Engineer: The target is MraZ, a bacterial transcriptional regulator, and the binder is a nanobody, numbered sequentially along its chain.

Target sequence: MERFLGRHPKKIDAKGRVSIPAPFRAVLAHDGFEGLFCVRALWEPAVEAGGNALIAQIDAAVSGYDGFSPEHLHLAATLMGAGDTLSIDGEGRIVVPDWIREAAGITDEIVFVGLGQKFQFWAPEAFKAFEAKARAAAAELLARGREVRT

Starting nanobody: QVQLQESGGGLVQAGGSLRLSCTVSGRLSFFSYLGWFRQAAGKGREFVAAMRVILGTTYHTDSVKGRFTISKDSAKNTMYLQMNSLKPEDTAVYYCAHRIPGVNIDSPSRYINWGQGTQVTVSS

The two are predicted to dock like this:
């Protein structure tokens, strides 16, 4: 029921920490996952984040594997970086590790982008570029759908 | 669901070795951890070791570091705990356990599936 929604810019502090937006912390509390699960996004210069719902989504996407399967080790190492769980402190902050900064091109600010059952970390300029691409792709799909209808 | 079964426990003299096995049935999450805990008489469950099943990263409590090695055999769906240089203080019921990803890998309350346990007794 609870969903990650909206766009929430947050500054990274001098100690390398960032506050998770309060609405997103509420969704995480309802989800029941302790901490914040993070994994490199496959198709975007971003990091995917969430809890139990995100983990379940990934497990479903790679279904047909056994957790002991060596084929999934290659997939994880190549495509997803195998995920990591971050501790959330008593004030709702996480320490932003270097691999997240590298993966998303993050320097001093994160845009938290809600996607329903998960959210993403974006650098502000990268997200602006992504939005422009997404709008162009949506416009093309709508034009193709209109053409097919006739 | 995930079910776990330990074997390989027994009686051994101090300085000896045992290898424990944990056979896993059911579907594990891509990011699953498997762990070993032990419980001495009258005490709570103590973390011994864990591994990230897919990546193979291992974790050990300080008191067993260098003596115990956690490993797996994917063809047999089995995790192992090789226990060397055993001491009487290692006497306990040993449990294997499964969890999804999260913080506090050494906390037994975070593990959701448990085996029945296998007794290890180290005589002096």
């Amino acid at each position: 029921m609870e969903r990650f929604l909206g766009r929430h810019p947050k500054k990274i502090d001098a100690k390398g920490r960032v506050s998770i937006p309060a609405p997103f912390r509420a969704v995480l509390a309802h989800d029941g996952f302790e901490g914040l699960f993070c994994v490199r996004a496959l198709w975007e210069p971003a990091v995917e984040a969430g809890g139990n719902a995100l983990i379940a989504q990934i497990d479903a996407a790679v279904s047909g594997y056994d957790g002991f399967s060596p084929e999934h080790l290659h997939l994880a190492a190549t495509l997803m970086g195998a995920g990591d769980t971050l501790s959330i402190d008593g004030e709702g902050r996480i320490v932003v590790p270097d691999w997240i900064r590298e993966a998303a091109g993050i320097t001093d600010e994160i845009v938290f982008v809600g996607l329903g059952q998960k959210f993403q970390f974006w650098a502000p300029e990268a997200f602006k570029a992504f939005e422009a691409k997404a709008r162009a792709a949506a416009a093309e799909l709508l034009a193709r759908g209109r053409e097919v209808r006739t | 669901q995930v079910q776990l079964q330990e074997s390989g426990g027994g009686l051994v003299q101090a300085g000896g070795s045992l290898r424990l096995s944990c056979t896993v049935s059911g579907r594990l999450s891509f990011f699953s951890y498997l762990g070993w805990f032990r419980q001495a008489a009258g005490k709570g469950r103590e973390f011994v070791a864990a591994m990230r099943v897919i990546l193979g990263t291992t974790y050990h409590t300080d008191s067993v570091k260098g003596r115990f090695t956690i490993s797996k055999d994917s063809a047999k769906n089995t995790m192992y705990l090789q226990m060397n240089s055993l001491k009487p203080e290692d006497t306990a019921v040993y449990y294997c356990a499964h969890r999804i990803p999260g913080v506090n890998i050494d906390s037994p309350s975070r593990y959701i599936n448990w085996g029945q346990g296998t007794q290890v007794t180290v005589s002096s």

What does the site look like?

Analyst: Target helices supply a largely hydrophobic surface, including I55, I58, V62, A76 and M80, along with acidic D59. Strands contribute F37 and T85, and loops add E34 and S87. Every structure and binding outcome here is computed, and none comes from an experiment. The starting nanobody has no reliable placement on the target.

Engineer: We compare each round with the incumbent, the best design so far. Take L28I/F30R in CDR1 plus I100P in CDR3, with no known contacts to lose. Does L28I/F30R/I100P help or harm binding?

Analyst: It is predicted to harm it. The variant also lacks a dependable pose, so contacts cannot explain why. We keep the starting design.

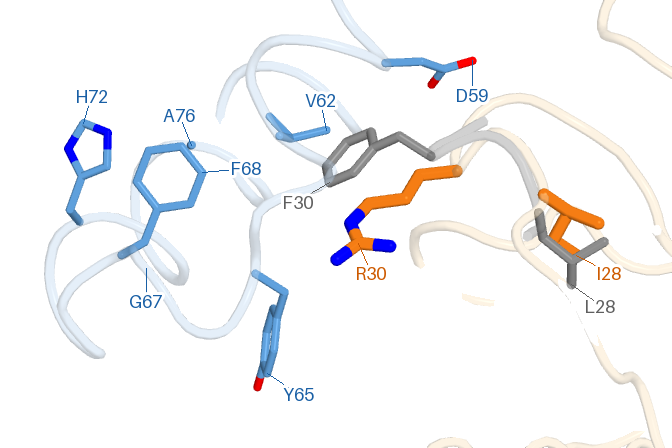
F30R and L28I with target D59, V62, F68 and A76, showing old side chains in gray, new ones in orange and target residues in blue. These views use one predicted model apiece and draw its polar contacts as dashes; some don't hold up in repeat predictions, and the text doesn't count them.

Engineer: In which direction does R27G/F30D/L55T push binding? It changes CDR1 and, at the binder's L55, CDR2.

Analyst: Downward, in the prediction, and the nanobody remains unplaced. Two hydrophobic side chains become polar, which might suit a greasy site poorly, but that is conjecture.

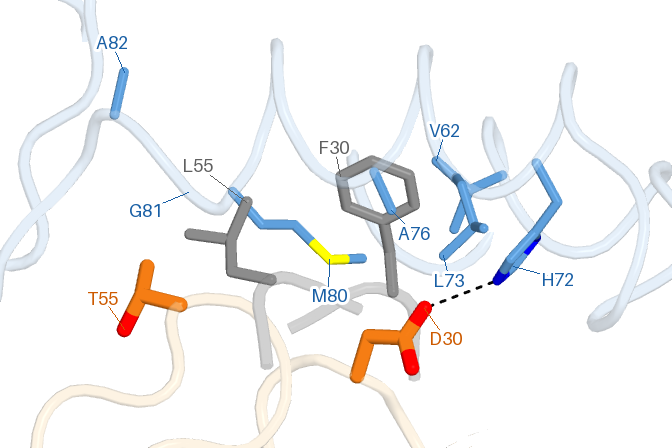
F30D and L55T with target V62, L73, A76 and M80.

Engineer: Imagine a version differing only by S29H/F30I/R110H, the last in CDR3. How would its affinity compare?

Analyst: Its predicted affinity is lower. With no settled pose, I cannot single out one replacement.

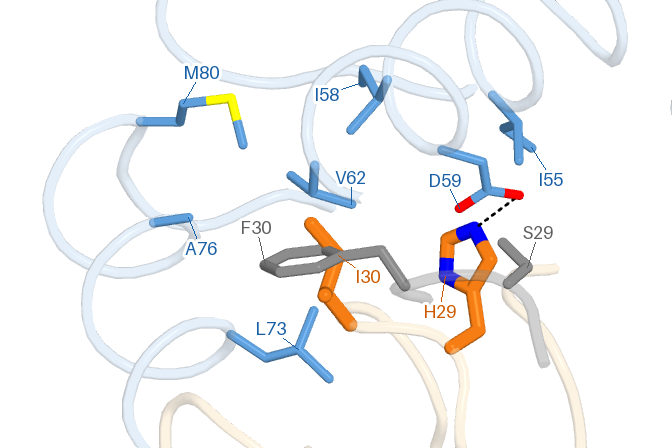
F30I and S29H with target I55, I58, D59, V62 and M80.

Engineer: Does S29N alone, in CDR1, help or harm?

Analyst: Neither, really, as modelled. One small polar side chain replaces another, the placement stays uncertain, and we retain serine.

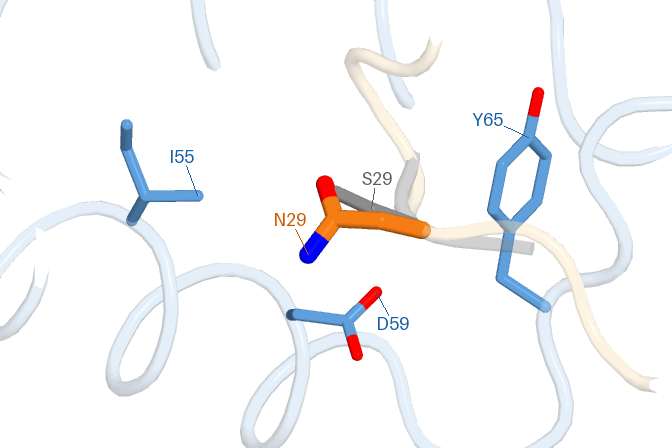
S29N with target I55, D59 and Y65.

Engineer: Which way does R27K/I100H, in CDR1 and CDR3, move binding?

Analyst: Predicted binding stays about where it is. Lysine preserves the positive charge, but there is no trustworthy interface to interpret. The starting design stands.

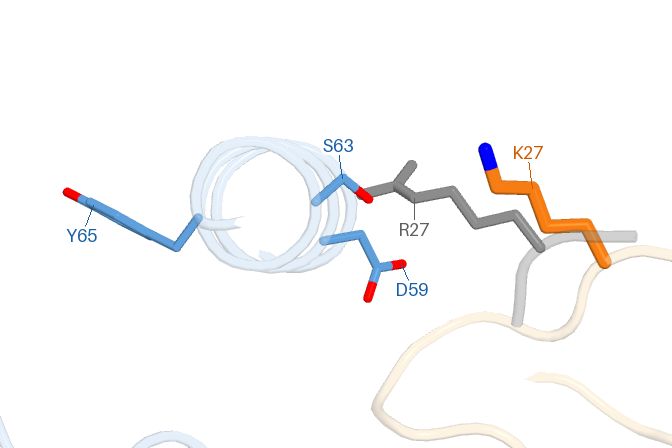
R27K with target D59, S63 and Y65.

Engineer: Suppose each CDR takes one replacement, F31M/V53P/G102I. How does affinity compare?

Analyst: It is computed to be lower, again without a credible pose. Adding proline and removing glycine could restrict the loops, though no contacts support that explanation.

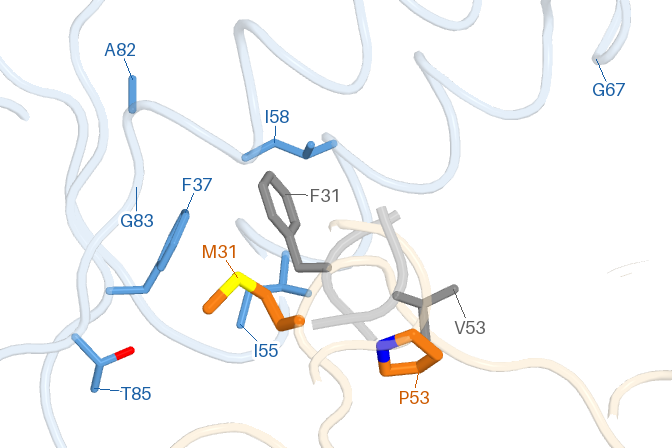
F31M and V53P with target F37, I55, I58 and T85.

Engineer: The binder's V103, in CDR3, has no established partner. Does V103L help or harm?

Analyst: It helps, by the prediction. The nanobody now takes a defined position, with L103 resting against target E34, T85 and S87. Leucine reaches one carbon farther than valine, probably enough to meet this patch, where even polar side chains offer carbon atoms to pack against. V103L becomes the incumbent.

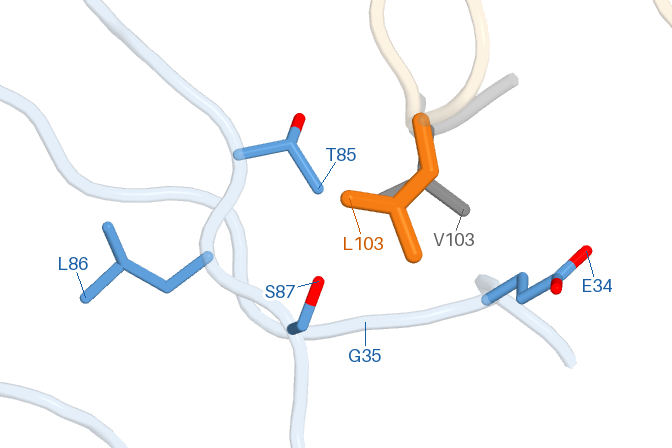
V103L with target E34, T85, L86 and S87.

Engineer: In that incumbent, the binder's R27 just grazes target S63. Where does R27Y send binding?

Analyst: Nowhere much, as predicted. Tyrosine brushes target D59 instead. Exchanging one marginal contact for another seems to matter little, and arginine stays.

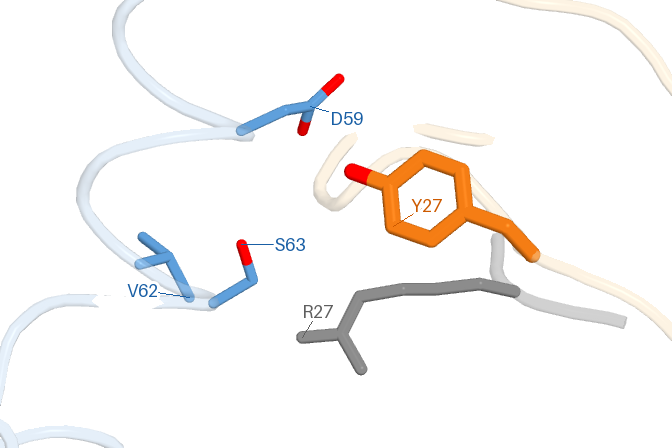
R27Y with target D59, V62 and S63.

Engineer: Picture I54A/L103V. The binder's I54, in CDR2, makes a backbone hydrogen bond to target H74, and L103 lies on target E34, T85 and S87. How would affinity compare?

Analyst: Expected affinity is lower, and the defined pose disappears. Returning to valine plausibly explains this, given what V103L does alone, though alanine may contribute. We keep both original residues of the incumbent.

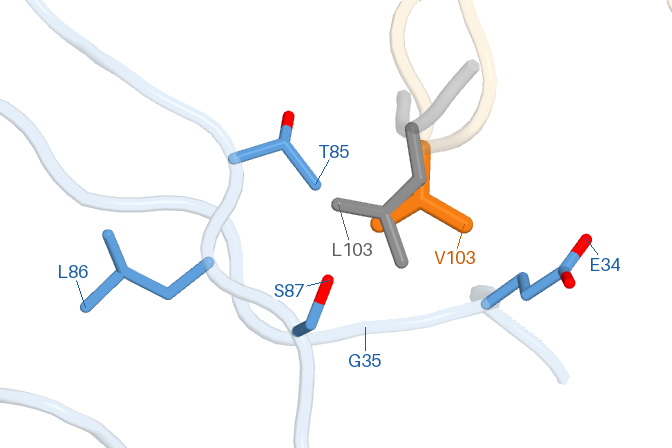
L103V with target E34, T85, L86 and S87.

Engineer: Does S29N/I54F/P101V help or harm? The binder's S29 hydrogen-bonds to target D59, I54 has its backbone bond to target H74, and P101, in CDR3, sits against target F37 and I55.

Analyst: It helps greatly in the prediction, and all three replacements enter the incumbent. N29 keeps the hydrogen bond and also packs against D59. V101 covers the same residues as proline, while F54 has no lasting target contact.

Engineer: Does anything shift elsewhere?

Analyst: The binder's R27 gains a salt bridge to target D59. Its F31 moves onto target I55 and away from V39 and G83, and its L55 leaves target A82. I infer that the loops settle differently, engaging the helix around D59 more fully. No single replacement earns the credit: S29N alone makes little predicted difference earlier, but in a design without a settled pose.

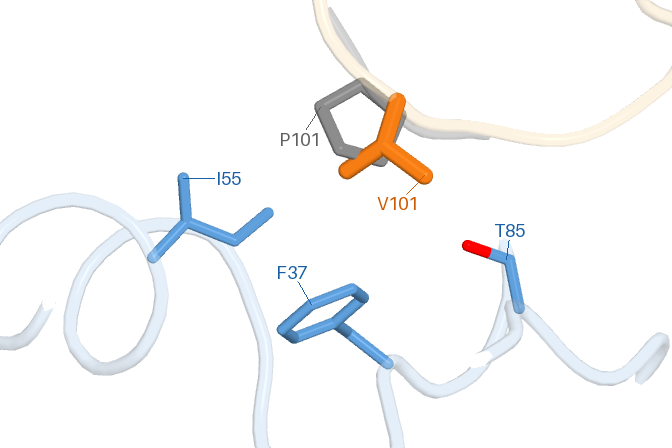
P101V with target F37, I55 and T85.

Engineer: The binder's R27 now holds that salt bridge. Its F30 lies against target D59, V62, A76 and M80, with a backbone hydrogen bond to D59. In which direction does R27L/F30L push binding?

Analyst: Sharply downward, as modelled, and no reliable pose survives. Leucine cannot pair with aspartate's charge, and it offers less surface than a phenyl ring. Either loss could matter, although R27Y is tolerated before the bridge forms. The incumbent stays.

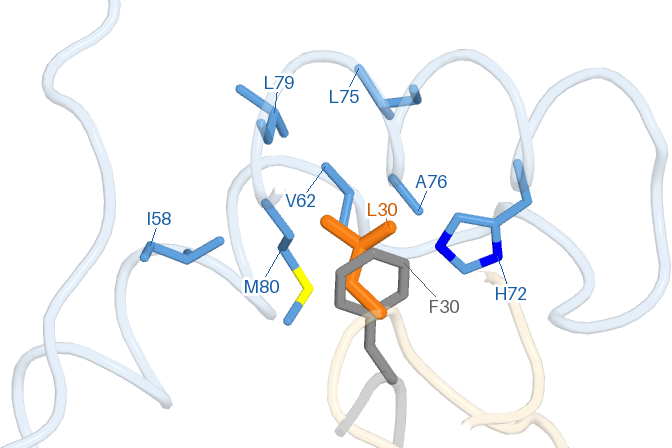
F30L with target I58, V62, A76, L79 and M80.

Engineer: Consider a version with S32A/N104G, in CDR1 and CDR3. Neither binder residue touches the target consistently. How would affinity compare?

Analyst: Predicted affinity is higher, so both replacements carry forward. Neither new residue makes a steady contact, so the interface does not explain the gain. They adjoin the binder's F31 and L103 and might help those loops adopt a suitable shape.

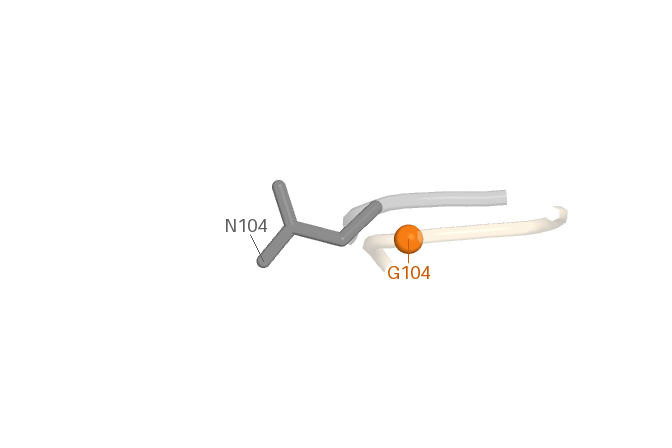
N104G, with no target residue near enough to be drawn.

Engineer: The binder's F30 covers target I58, D59, V62, A76 and M80, and still makes its backbone bond. F31 meets target F37, I55 and I58, and the binder's L55 rests on target M80. Does F30K/F31Y/L55K help or harm?

Analyst: It is predicted to harm binding badly, leaving the nanobody without a clear placement. Two charges and a hydroxyl arrive at mostly hydrophobic contacts, where shedding water would probably be costly. Their separate effects are unknown, and we keep none.

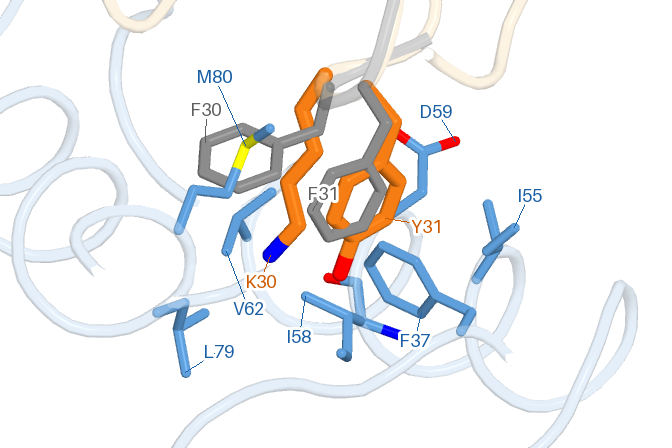
F31Y and F30K, overlaid on the earlier design's pose, with target F37, I55, I58, V62 and M80.

Engineer: Which way does F30M/R52W/L55M take binding? The binder's F30 and L55 have those same contacts, and its R52, in CDR2, only skims target M80 and G83.

Analyst: Downward, by the prediction, although a pose persists. M30 keeps the backbone bond and most of the packing but loses target A76. M55 rests on target A77 instead of M80, and W52 finds no stable partner. Flexible methionines may fit less snugly than the residues they replace, though tryptophan could share the blame. The incumbent holds.

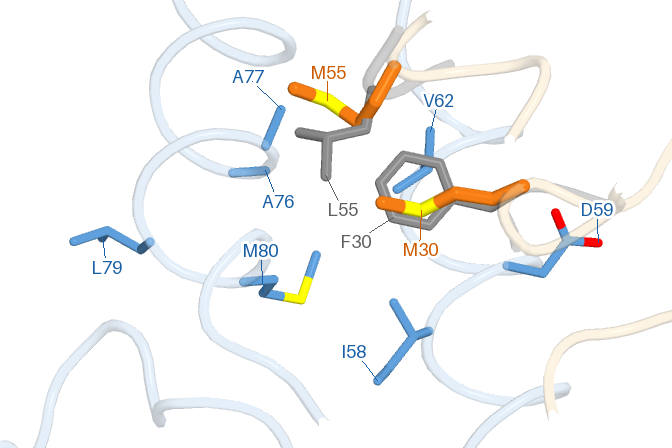
F30M and L55M with target I58, V62, A76, A77 and M80.

Engineer: Imagine L55G/G102S/R110N. The binder's L55 contacts target M80, G102 lightly touches target F33 and T85, and R110 forms a salt bridge with target E34. How would affinity compare?

Analyst: Computed affinity is far lower, and the pose becomes uncertain. Glycine removes the side chain on M80, asparagine removes the charge facing E34, and serine may constrain CDR3. Any of these could contribute, and none is kept.

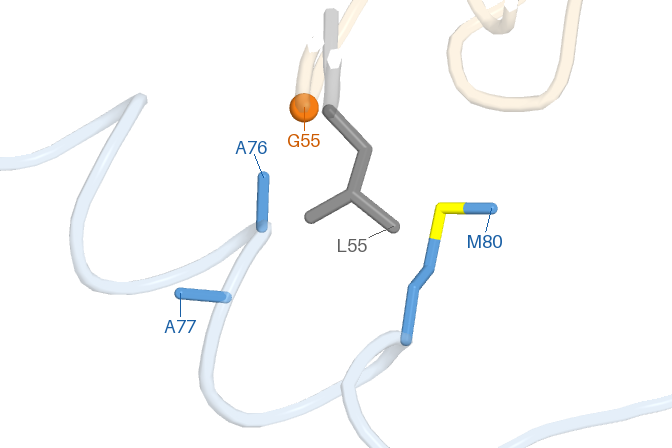
L55G, overlaid on the earlier design's pose, with target A76, A77 and M80.

Engineer: So which design comes out best overall?

Analyst: The one carrying S29N/S32A/I54F/P101V/L103 in place of valine, together with N104G. Its predicted binding is far better than the start's, and its modelled interface is moderately confident.

Final sequence: QVQLQESGGGLVQAGGSLRLSCTVSGRLNFFAYLGWFRQAAGKGREFVAAMRVFLGTTYHTDSVKGRFTISKDSAKNTMYLQMNSLKPEDTAVYYCAHRIVGLGIDSPSRYINWGQGTQVTVSS

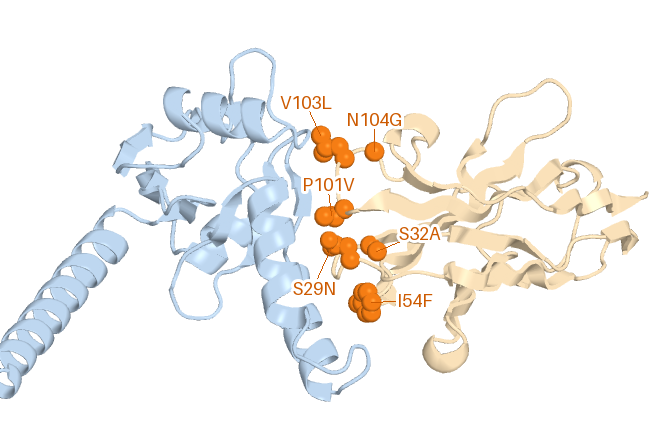
The whole final complex, with the target pale blue, the binder pale orange and side chains that differ from the start as orange spheres.

Engineer: What does this target want from a binder?

Analyst: The predictions favor a hydrophobic center flanked by polar partners for two acidic residues. In the center, the binder's F30 spans target I58, V62, A76 and M80, and F31 covers target F37, I55 and I58. V101 joins it on F37 and I55, while the binder's L55 meets target M80. Binder position 103 favors leucine over valine against target E34, T85 and S87, the only gain traced to a single replacement.

On the flanks, target D59 takes a salt bridge from the binder's R27 and hydrogen bonds from N29 and the F30 backbone. Target E34 pairs with the binder's R110. The best design also has A32, F54 and G104, whose contribution, if any, appears indirect.

The predictions argue against putting charges in the center, shrinking its side chains or removing the arginines once their bridges form. Every variant that replaces the binder's F30 or L55 is predicted to bind worse, even with hydrophobic substitutes. Those variants all carry other changes too, so keeping phenylalanine and leucine there is a consistent preference rather than a proven requirement.